A binder for this site on a bacterial DUF3037 domain-containing protein faces a mixed chemical problem: oily side chains lie among charges and polar loops. How can a 66-residue minibinder cover such a surface and repay the cost of stripping away its water? All structures and binding changes here are computed predictions, not measurements.

The target: MPMPDSADQPRPQSHPYEYALIRVVPRVDREEFVNVGVILLCRTLHFLDLRLRVDEARLLALHPGVDLDQVRAHLALIPQVMAGAGPFAGLDRAERFRWVAAPHSTTVQASPIHSGLCQDPVTALEQIFNKMVG

The starting binder: MSKEKEENLRFYIRELIKGLRNAEKEGYDVEKWGKILKIMIEDILGYVPSEEEFNKIYDEIYKEMQ

Computed backbone of the complex, before any changes:
């Protein structure tokens, strides 16, 4: 006989999160891009984290003249902002997220901010990264 | 400058001042980071404010945050 579901079973807690995709736009005027990362903020769990993976072959296929050194330099700033390096030490997680997810007009840009609910922001980040960046 | 762009500039300048004050307390190179942050603000805004315009707003916000 199956046991009935009951109110005494723990219910998973849901936590709101926001995320943005990190994009490389080899030619800003053409608006073509490759997703290279995800930044995710979950305020209620004090969570801010980032995953990056750059497929340089895809970037070169879109634009053979892409300045990969410039791309790497721009991308290297994102972990520093996230970790609170230098001036970012005085900013909280949401402020750091806003800096990274702000609209940019250079070869490294962010997608619009998206939101959702998760039980575990680490798992949510991994799932979004695998789906959108691959 | 549009009202939206000015509000964004003011927001990021306020965050820059807050961050640089903290960086100074922690012994970071404030001049280097100030230049980096200004370039990031210009990138976010999508235009380069004149030096006069930037400094005017910077001074206004700096006085507000005393």
């Amino acid at each position: 006989m199956p046991m009935p579901d009951s109110a005494d079973q723990p219910r998973p807690q849901s936590h709101p999160y926001e995320y943005a995709l990190i994009r490389v736009v080899p030619r800003v005027d053409r608006e073509e891009f490759v997703n290279v990362g995800v930044i995710l903020l979950c305020r209620t769990l004090h969570f801010l984290d980032l995953r990056l993976r750059v497929d340089e072959a895809r970037l070169l296929a879109l634009h053979p003249g892409v300045d990969l050194d410039q791309v790497r330099a721009h991308l290297a700033l994102i972990p520093q902002v996230m970790a609170g390096a230098g001036p970012f030490a005085g900013l909280d997680r949401a402020e750091r997220f806003r800096w990274v997810a702000a609209p940019h007009s250079t070869t490294v840009q962010a997608s619009p901010i998206h939101s959702g609910l998760c039980q575990d922001p680490v798992t949510a980040l991994e799932q979004i990264f695998n789906k959108m960046v691959g | 400058m549009s009202k939206e762009k000015e509000e964004n500039l003011r927001f990021y300048i306020r965050e820059l001042i807050k961050g640089l004050r903290n960086a100074e307390k922690e012994g970071y190179d404030v001049e280097k980071w100030g230049k980096i942050l200004k370039i990031m603000i210009e990138d976010i805004l999508g235009y380069v404010p004149s030096e006069e315009e930037f400094n005017k707003i910077y001074d206004e916000i700096y006085k507000e945050m005393q």

Residues numbered up to 66 below are the binder's, and higher numbers are the target's.

## Round 1: A ring for glycine

What does G19→F do in the binder's first helix? The starting design has no reliable pose, so G19 has no known partners. The mutation is expected to hurt binding. The pose remains uncertain, leaving no contacts to explain why, and we keep glycine.

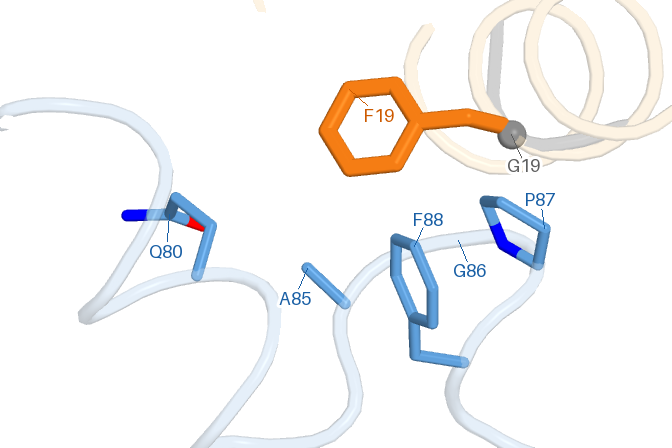
G19→F near target P87 and F88, with the old binder laid onto the new pose; in close-ups the old side chain is gray, the new one orange and target residues blue. Each close-up shows one of several predicted models, with close polar atoms joined by dashes; the text follows the consensus of the predictions, so the two can differ.

## Round 2: One turn along

How about A23→M, at another position with no contacts we can trust? This too is expected to hurt. The binder still has no convincing placement, so the cause is unclear, and alanine stays.

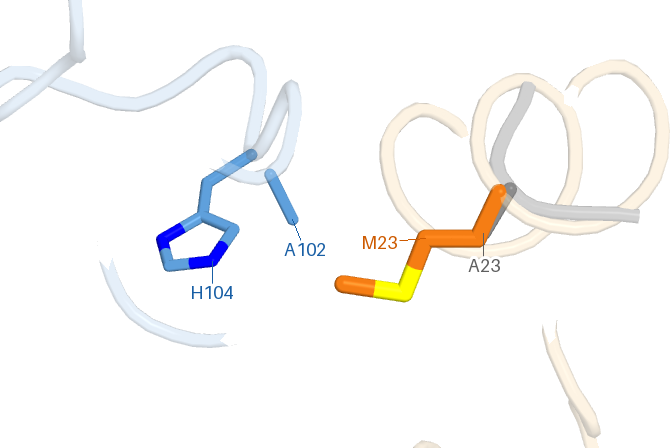
A23→M near target A102 and H104, with the old binder laid onto the new pose.

## Round 3: Both helices at once

What if E15→L in the first helix comes with M40→Q in the second, neither old residue having a defined partner? The pair is expected to help, and becomes the best design so far. A credible pose appears: L15 lies against target L91, E95 and W99, while Q40 touches L77 and W99 and hydrogen-bonds to the latter. Removing an acid beside E95 and adding a polar partner for W99 both make sense, but this round cannot divide the credit.

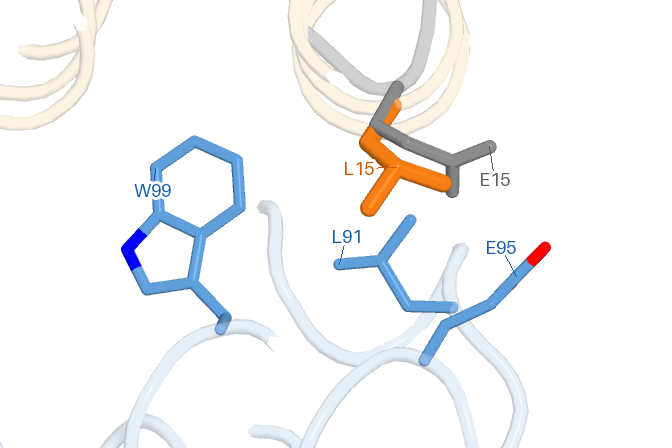
E15→L with target L91, E95 and W99.

## Round 4: One carbon less

Binder I44 rests on target A102 and H104, so what follows from I44→V? We expect it to hurt, and retain isoleucine. Valine only grazes A102 and P103, and contacts shift elsewhere, with Q40 losing its hydrogen bond to W99. The shorter side chain probably cannot reach the loop as well.

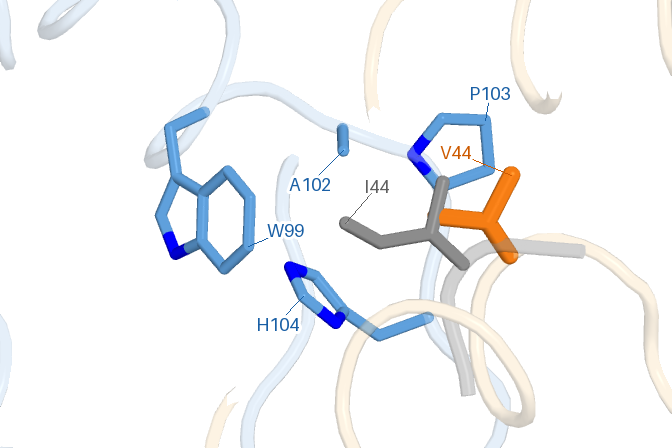
I44→V with target W99, A102, P103 and H104.

## Round 5: Lysine to valine

What does K18→V do, given that K18 lies on target L91 and forms a salt bridge with E95? It is expected to hurt badly, so K18 remains. The pose is no longer reliable. Valine lacks lysine's reach and charge, and its branched shape suits helices poorly, any of which could contribute.

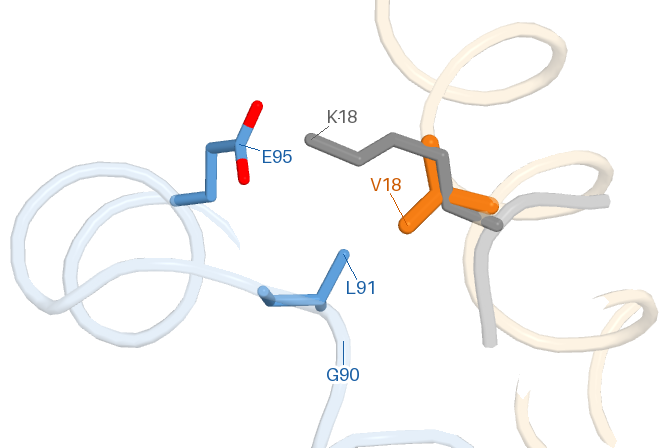
K18→V with target G90, L91 and E95.

## Round 6: Two aromatic rings

How do L37→W and D43→H fare together? Binder L37 contacts target P87, F88 and W99, while D43 hydrogen-bonds along the H104–T106 loop. The combination is expected to hurt and is dropped. W37 keeps F88 and W99 but loses P87, and H43 leans on P103 and H104 without aspartate's hydrogen bonds. New bonds from Y12 and Q40 to the target backbone apparently fail to compensate, though either mutation could be responsible.

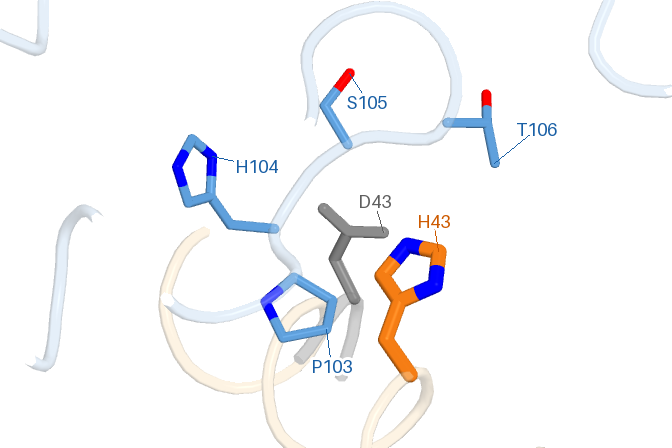
D43→H with target P103, H104, S105 and T106.

## Round 7: An acid in the second helix

What about L37→E alone, replacing the leucine against target P87, F88 and W99? Here the expectation is that it hurts severely, and leucine stays. No dependable pose survives. A carboxylate among these rings would probably give up its water without finding a countercharge.

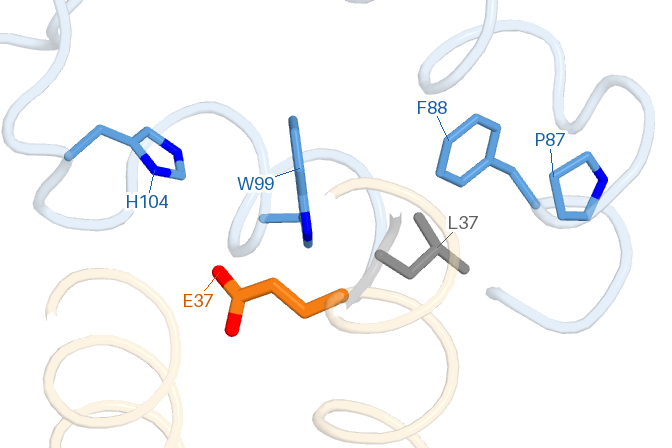
L37→E with target P87, F88, W99 and H104.

## Round 8: Amide to imidazole

Binder N22 sits on target A89 and G90; how does N22→H compare? Histidine is expected to help, and we carry it forward. Its partners are the same, so the contacts alone do not explain the gain. A flat ring may cover these small residues more fully.

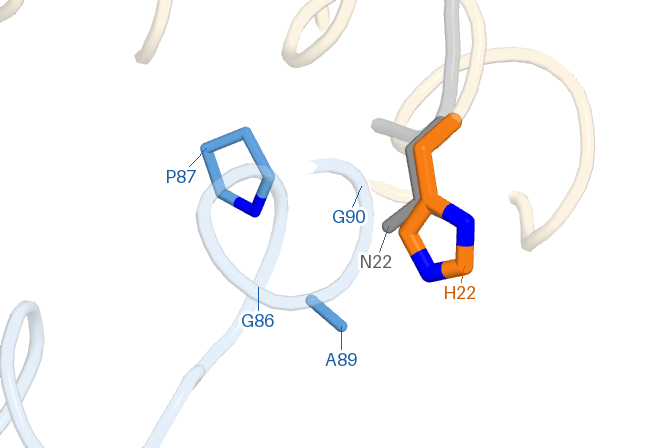
N22→H with target G86, P87, A89 and G90.

## Round 9: Adding a hydroxyl

What comes of F11→Y, where the binder's phenyl ring meets target R98? This mutation is expected to help and joins the best design so far. Y11 still lies against R98, with no new hydrogen bond, while Y12 loses touch with A102. Tyrosine may suit a charged neighbour better, but the contacts leave the reason open.

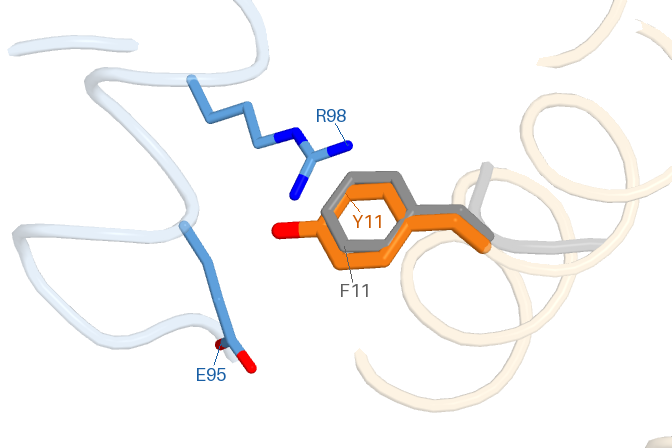
F11→Y with target E95 and R98.

## Round 10: A methyl and a shorter acid

What happens with G19→A and E53→D? Binder G19 only brushes target P87 and L91, and E53, in the third helix, has no lasting contact. Together they are expected to help, and both are kept. A19 settles on P87, H22 also reaches it, and I44 gains W99, although L37 loses P87 and Q40 loses L77. With D53 still away from the target, alanine's packing and helix preference are the likelier cause, but neither mutation is isolated.

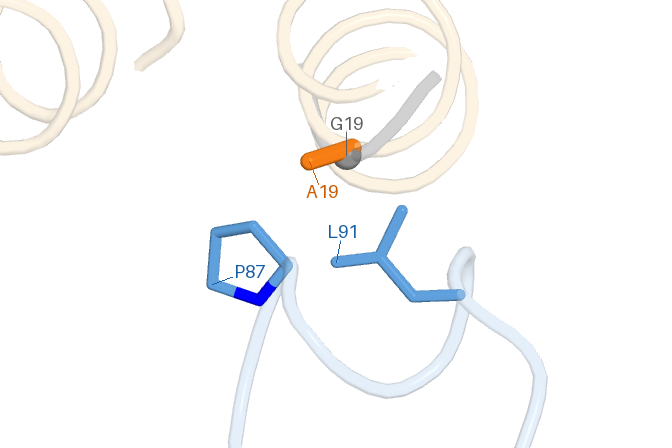
G19→A with target P87 and L91.

## Round 11: Revisiting position 15

What does L15→E do to a design whose L15 contacts target L91, E95 and W99? Expect it to hurt a great deal; leucine is retained. Glutamate touches the same residues but brings its negative charge close to E95, and K18 no longer packs against that acid. Repulsion and poorer cover for the oily surface are likely causes, suggesting that leucine mattered in round 3.

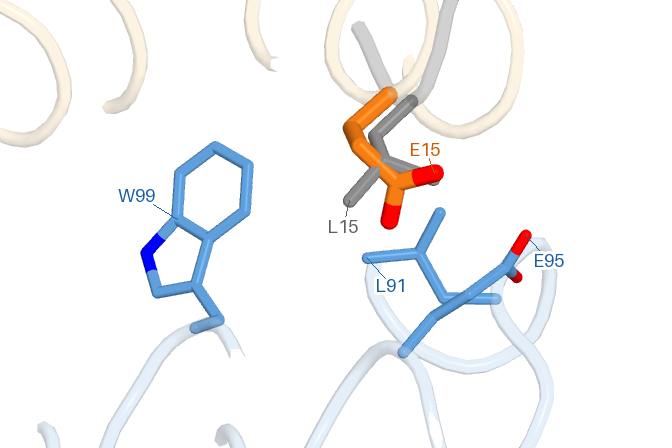
L15→E with target L91, E95 and W99.

## Round 12: Alanine and an isomer

How does the binder respond to K18→A with L37→I? K18 lies along target L91 and pairs with E95, while L37 meets F88 and W99. The pair is expected to hurt and is set aside. I37 keeps leucine's partners, whereas A18 loses the salt bridge and hardly reaches G90 and L91, making it the likelier cause. Yet a pose survives, so the missing charge may not fully explain valine's effect in the earlier design.

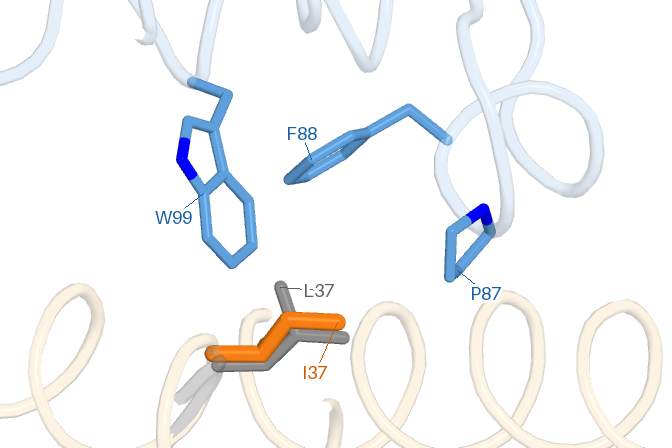
L37→I with target P87, F88 and W99.

## Round 13: Arginine to tyrosine

Binder R14 has no consistent target contact, so what should R14→Y do? Predicted binding is essentially unchanged, and arginine stays. Tyrosine merely skims target E95, probably too lightly to matter.

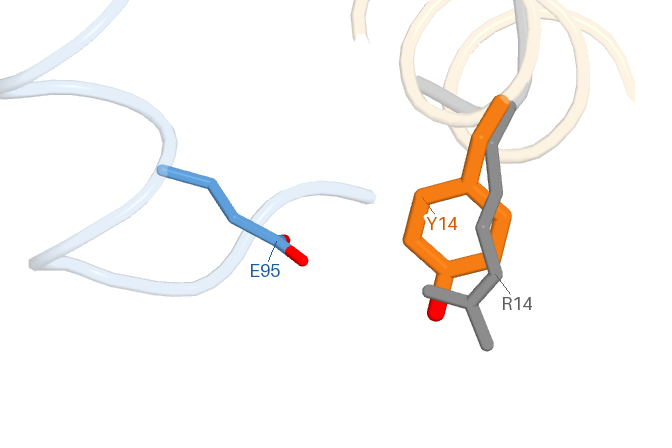
R14→Y with target E95.

## Round 14: Positions 11 and 15

What if Y11→F, against target R98, accompanies L15→E, against L91, E95 and W99? These mutations are expected to hurt heavily, and neither is kept. F11 still meets R98, while E15 again puts like charges together at E95. Round 11 shows that glutamate alone suffices for a large predicted loss, so we learn little about the hydroxyl.

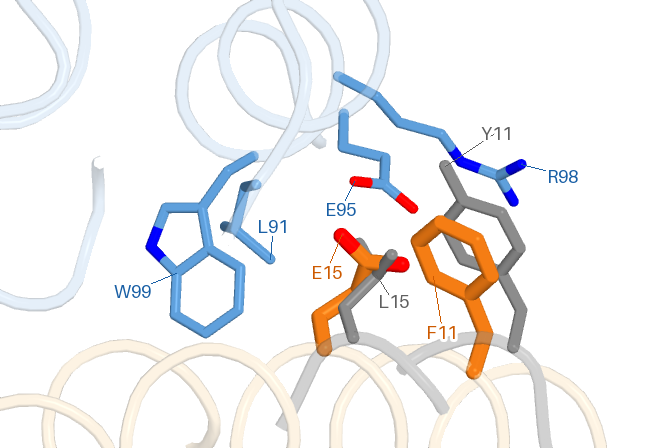
L15→E and Y11→F with target L91, E95, R98 and W99.

## Round 15: Proline at position 43

What does D43→P do, where aspartate hydrogen-bonds to target H104 and S105, including the S105 backbone? Proline is expected to hurt, so D43 stays. P43 makes only glancing contact with P103, H104 and S105. Like histidine in round 6, it loses the hydrogen bonds, a plausible shared cause; it may also distort the helix.

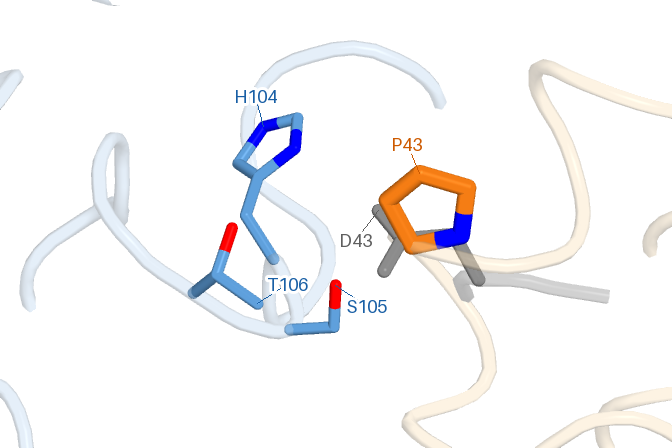
D43→P with target H104, S105 and T106.

## Round 16: Two serines

How do H22→S and A23→S compare with a histidine covering target P87, A89 and G90 and an alanine on P87? They are expected to hurt sharply, and both are discarded. S22 retains only G90, S23 scarcely touches G86, P87 and G90, and L15 loses L91. Small polar side chains probably cover this patch poorly, despite new contacts from Y28 and W33, though we cannot separate their effects.

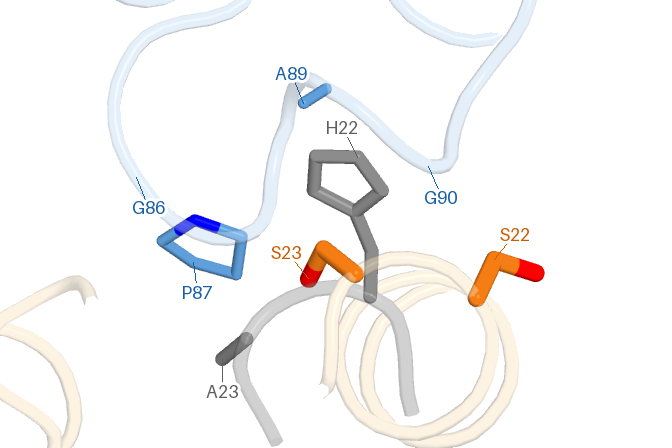
H22→S and A23→S with target G86, P87, A89 and G90.

## Round 17: A branched side chain at 19

Binder A19 rests on target P87; what does A19→I bring? It is expected to make little difference, and we stay with alanine. Isoleucine reaches P87, F88, L91 and W99, but A23 loses P87, and Q40 and I44 stop packing on W99. The extra bulk seems to trade some contacts for others.

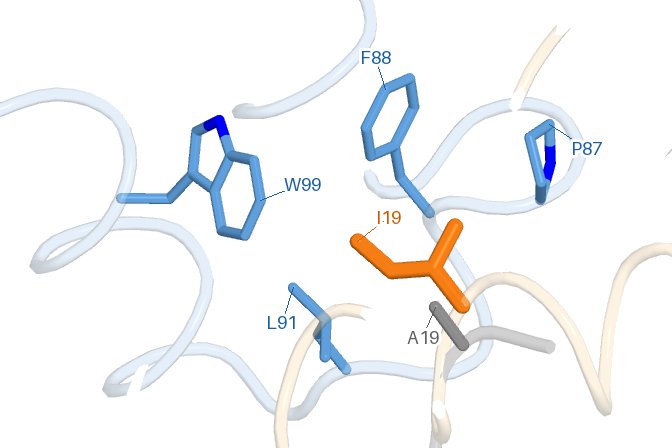
A19→I with target P87, F88, L91 and W99.

## Round 18: Positions 12 and 22

What follows from Y12→E and H22→S, when Y12 lies on target W99 and H22 on P87, A89 and G90? The two are expected to hurt greatly and are not adopted. E12 has little contact with W99, Q40 loses its hydrogen bond there, and I41 loses its packing. S22 bonds to the G90 backbone but gives up histidine's coverage. Losing both rings is the likely cost, with neither isolated.

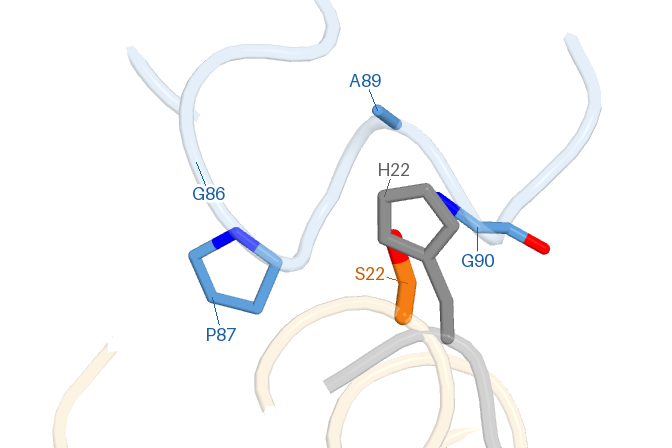
H22→S with target G86, P87, A89 and G90.

## Round 19: Exchanging polar and oily

What about K18→L with L37→N, replacing the partner of target L91 and E95 and the partner of F88 and W99? This pairing is expected to hurt markedly, and we leave it behind. The pose becomes unreliable. Leucine cannot form the salt bridge, and asparagine offers a polar group to aromatic rings; either could be enough.

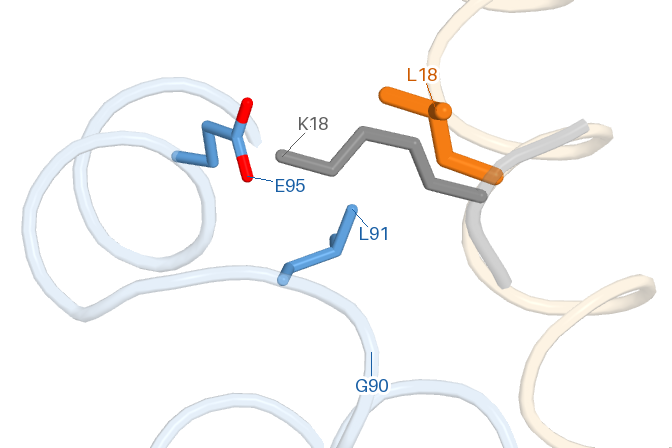
K18→L with target G90, L91 and E95.

## What the target wants

The best design overall comes from round 10 and carries F11→Y, E15→L, G19→A, N22→H, M40→Q and E53→D. It has a confident modelled interface and is predicted to bind far better than the start.

Its sequence: MSKEKEENLRYYIRLLIKALRHAEKEGYDVEKWGKILKIQIEDILGYVPSEEDFNKIYDEIYKEMQ

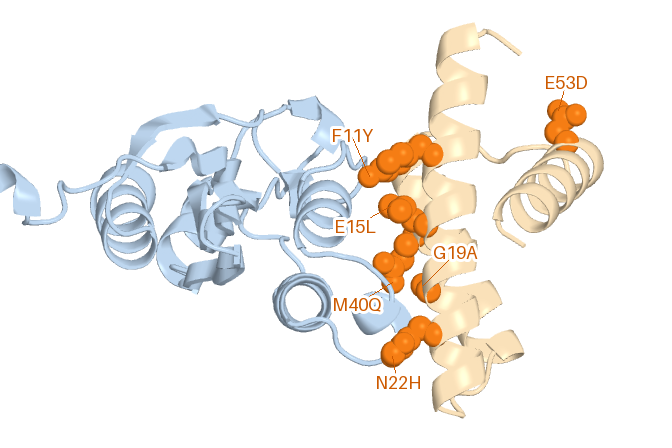
The final complex, with the target pale blue, the binder pale orange and side chains that differ from the start as orange spheres.

The predictions favor surrounding target W99 with the binder's hydrophobic Y12, L15, L37, I41 and I44, alongside a hydrogen bond from Q40. L37 also covers F88, and I44 has the length to reach A102 and H104. Around target P87, they favor compact A19 and A23 beside the ring of H22, with Y28 and W33 adding contacts; isoleucine at 19 is tolerated without gain.

At the polar edges, they favor tyrosine at 11 against target R98, a long positive side chain at 18 for E95, and aspartate at 43 to hydrogen-bond with H104 and S105. Binder positions 14 and 53 carry little or none of the interface. Above all, the predictions argue against an acid at 15 or 37 and valine at 18. They also discourage shortening I44, giving up D43's hydrogen bonds and, on the evidence of paired mutations only, trading the rings at 12 and 22 for smaller polar groups.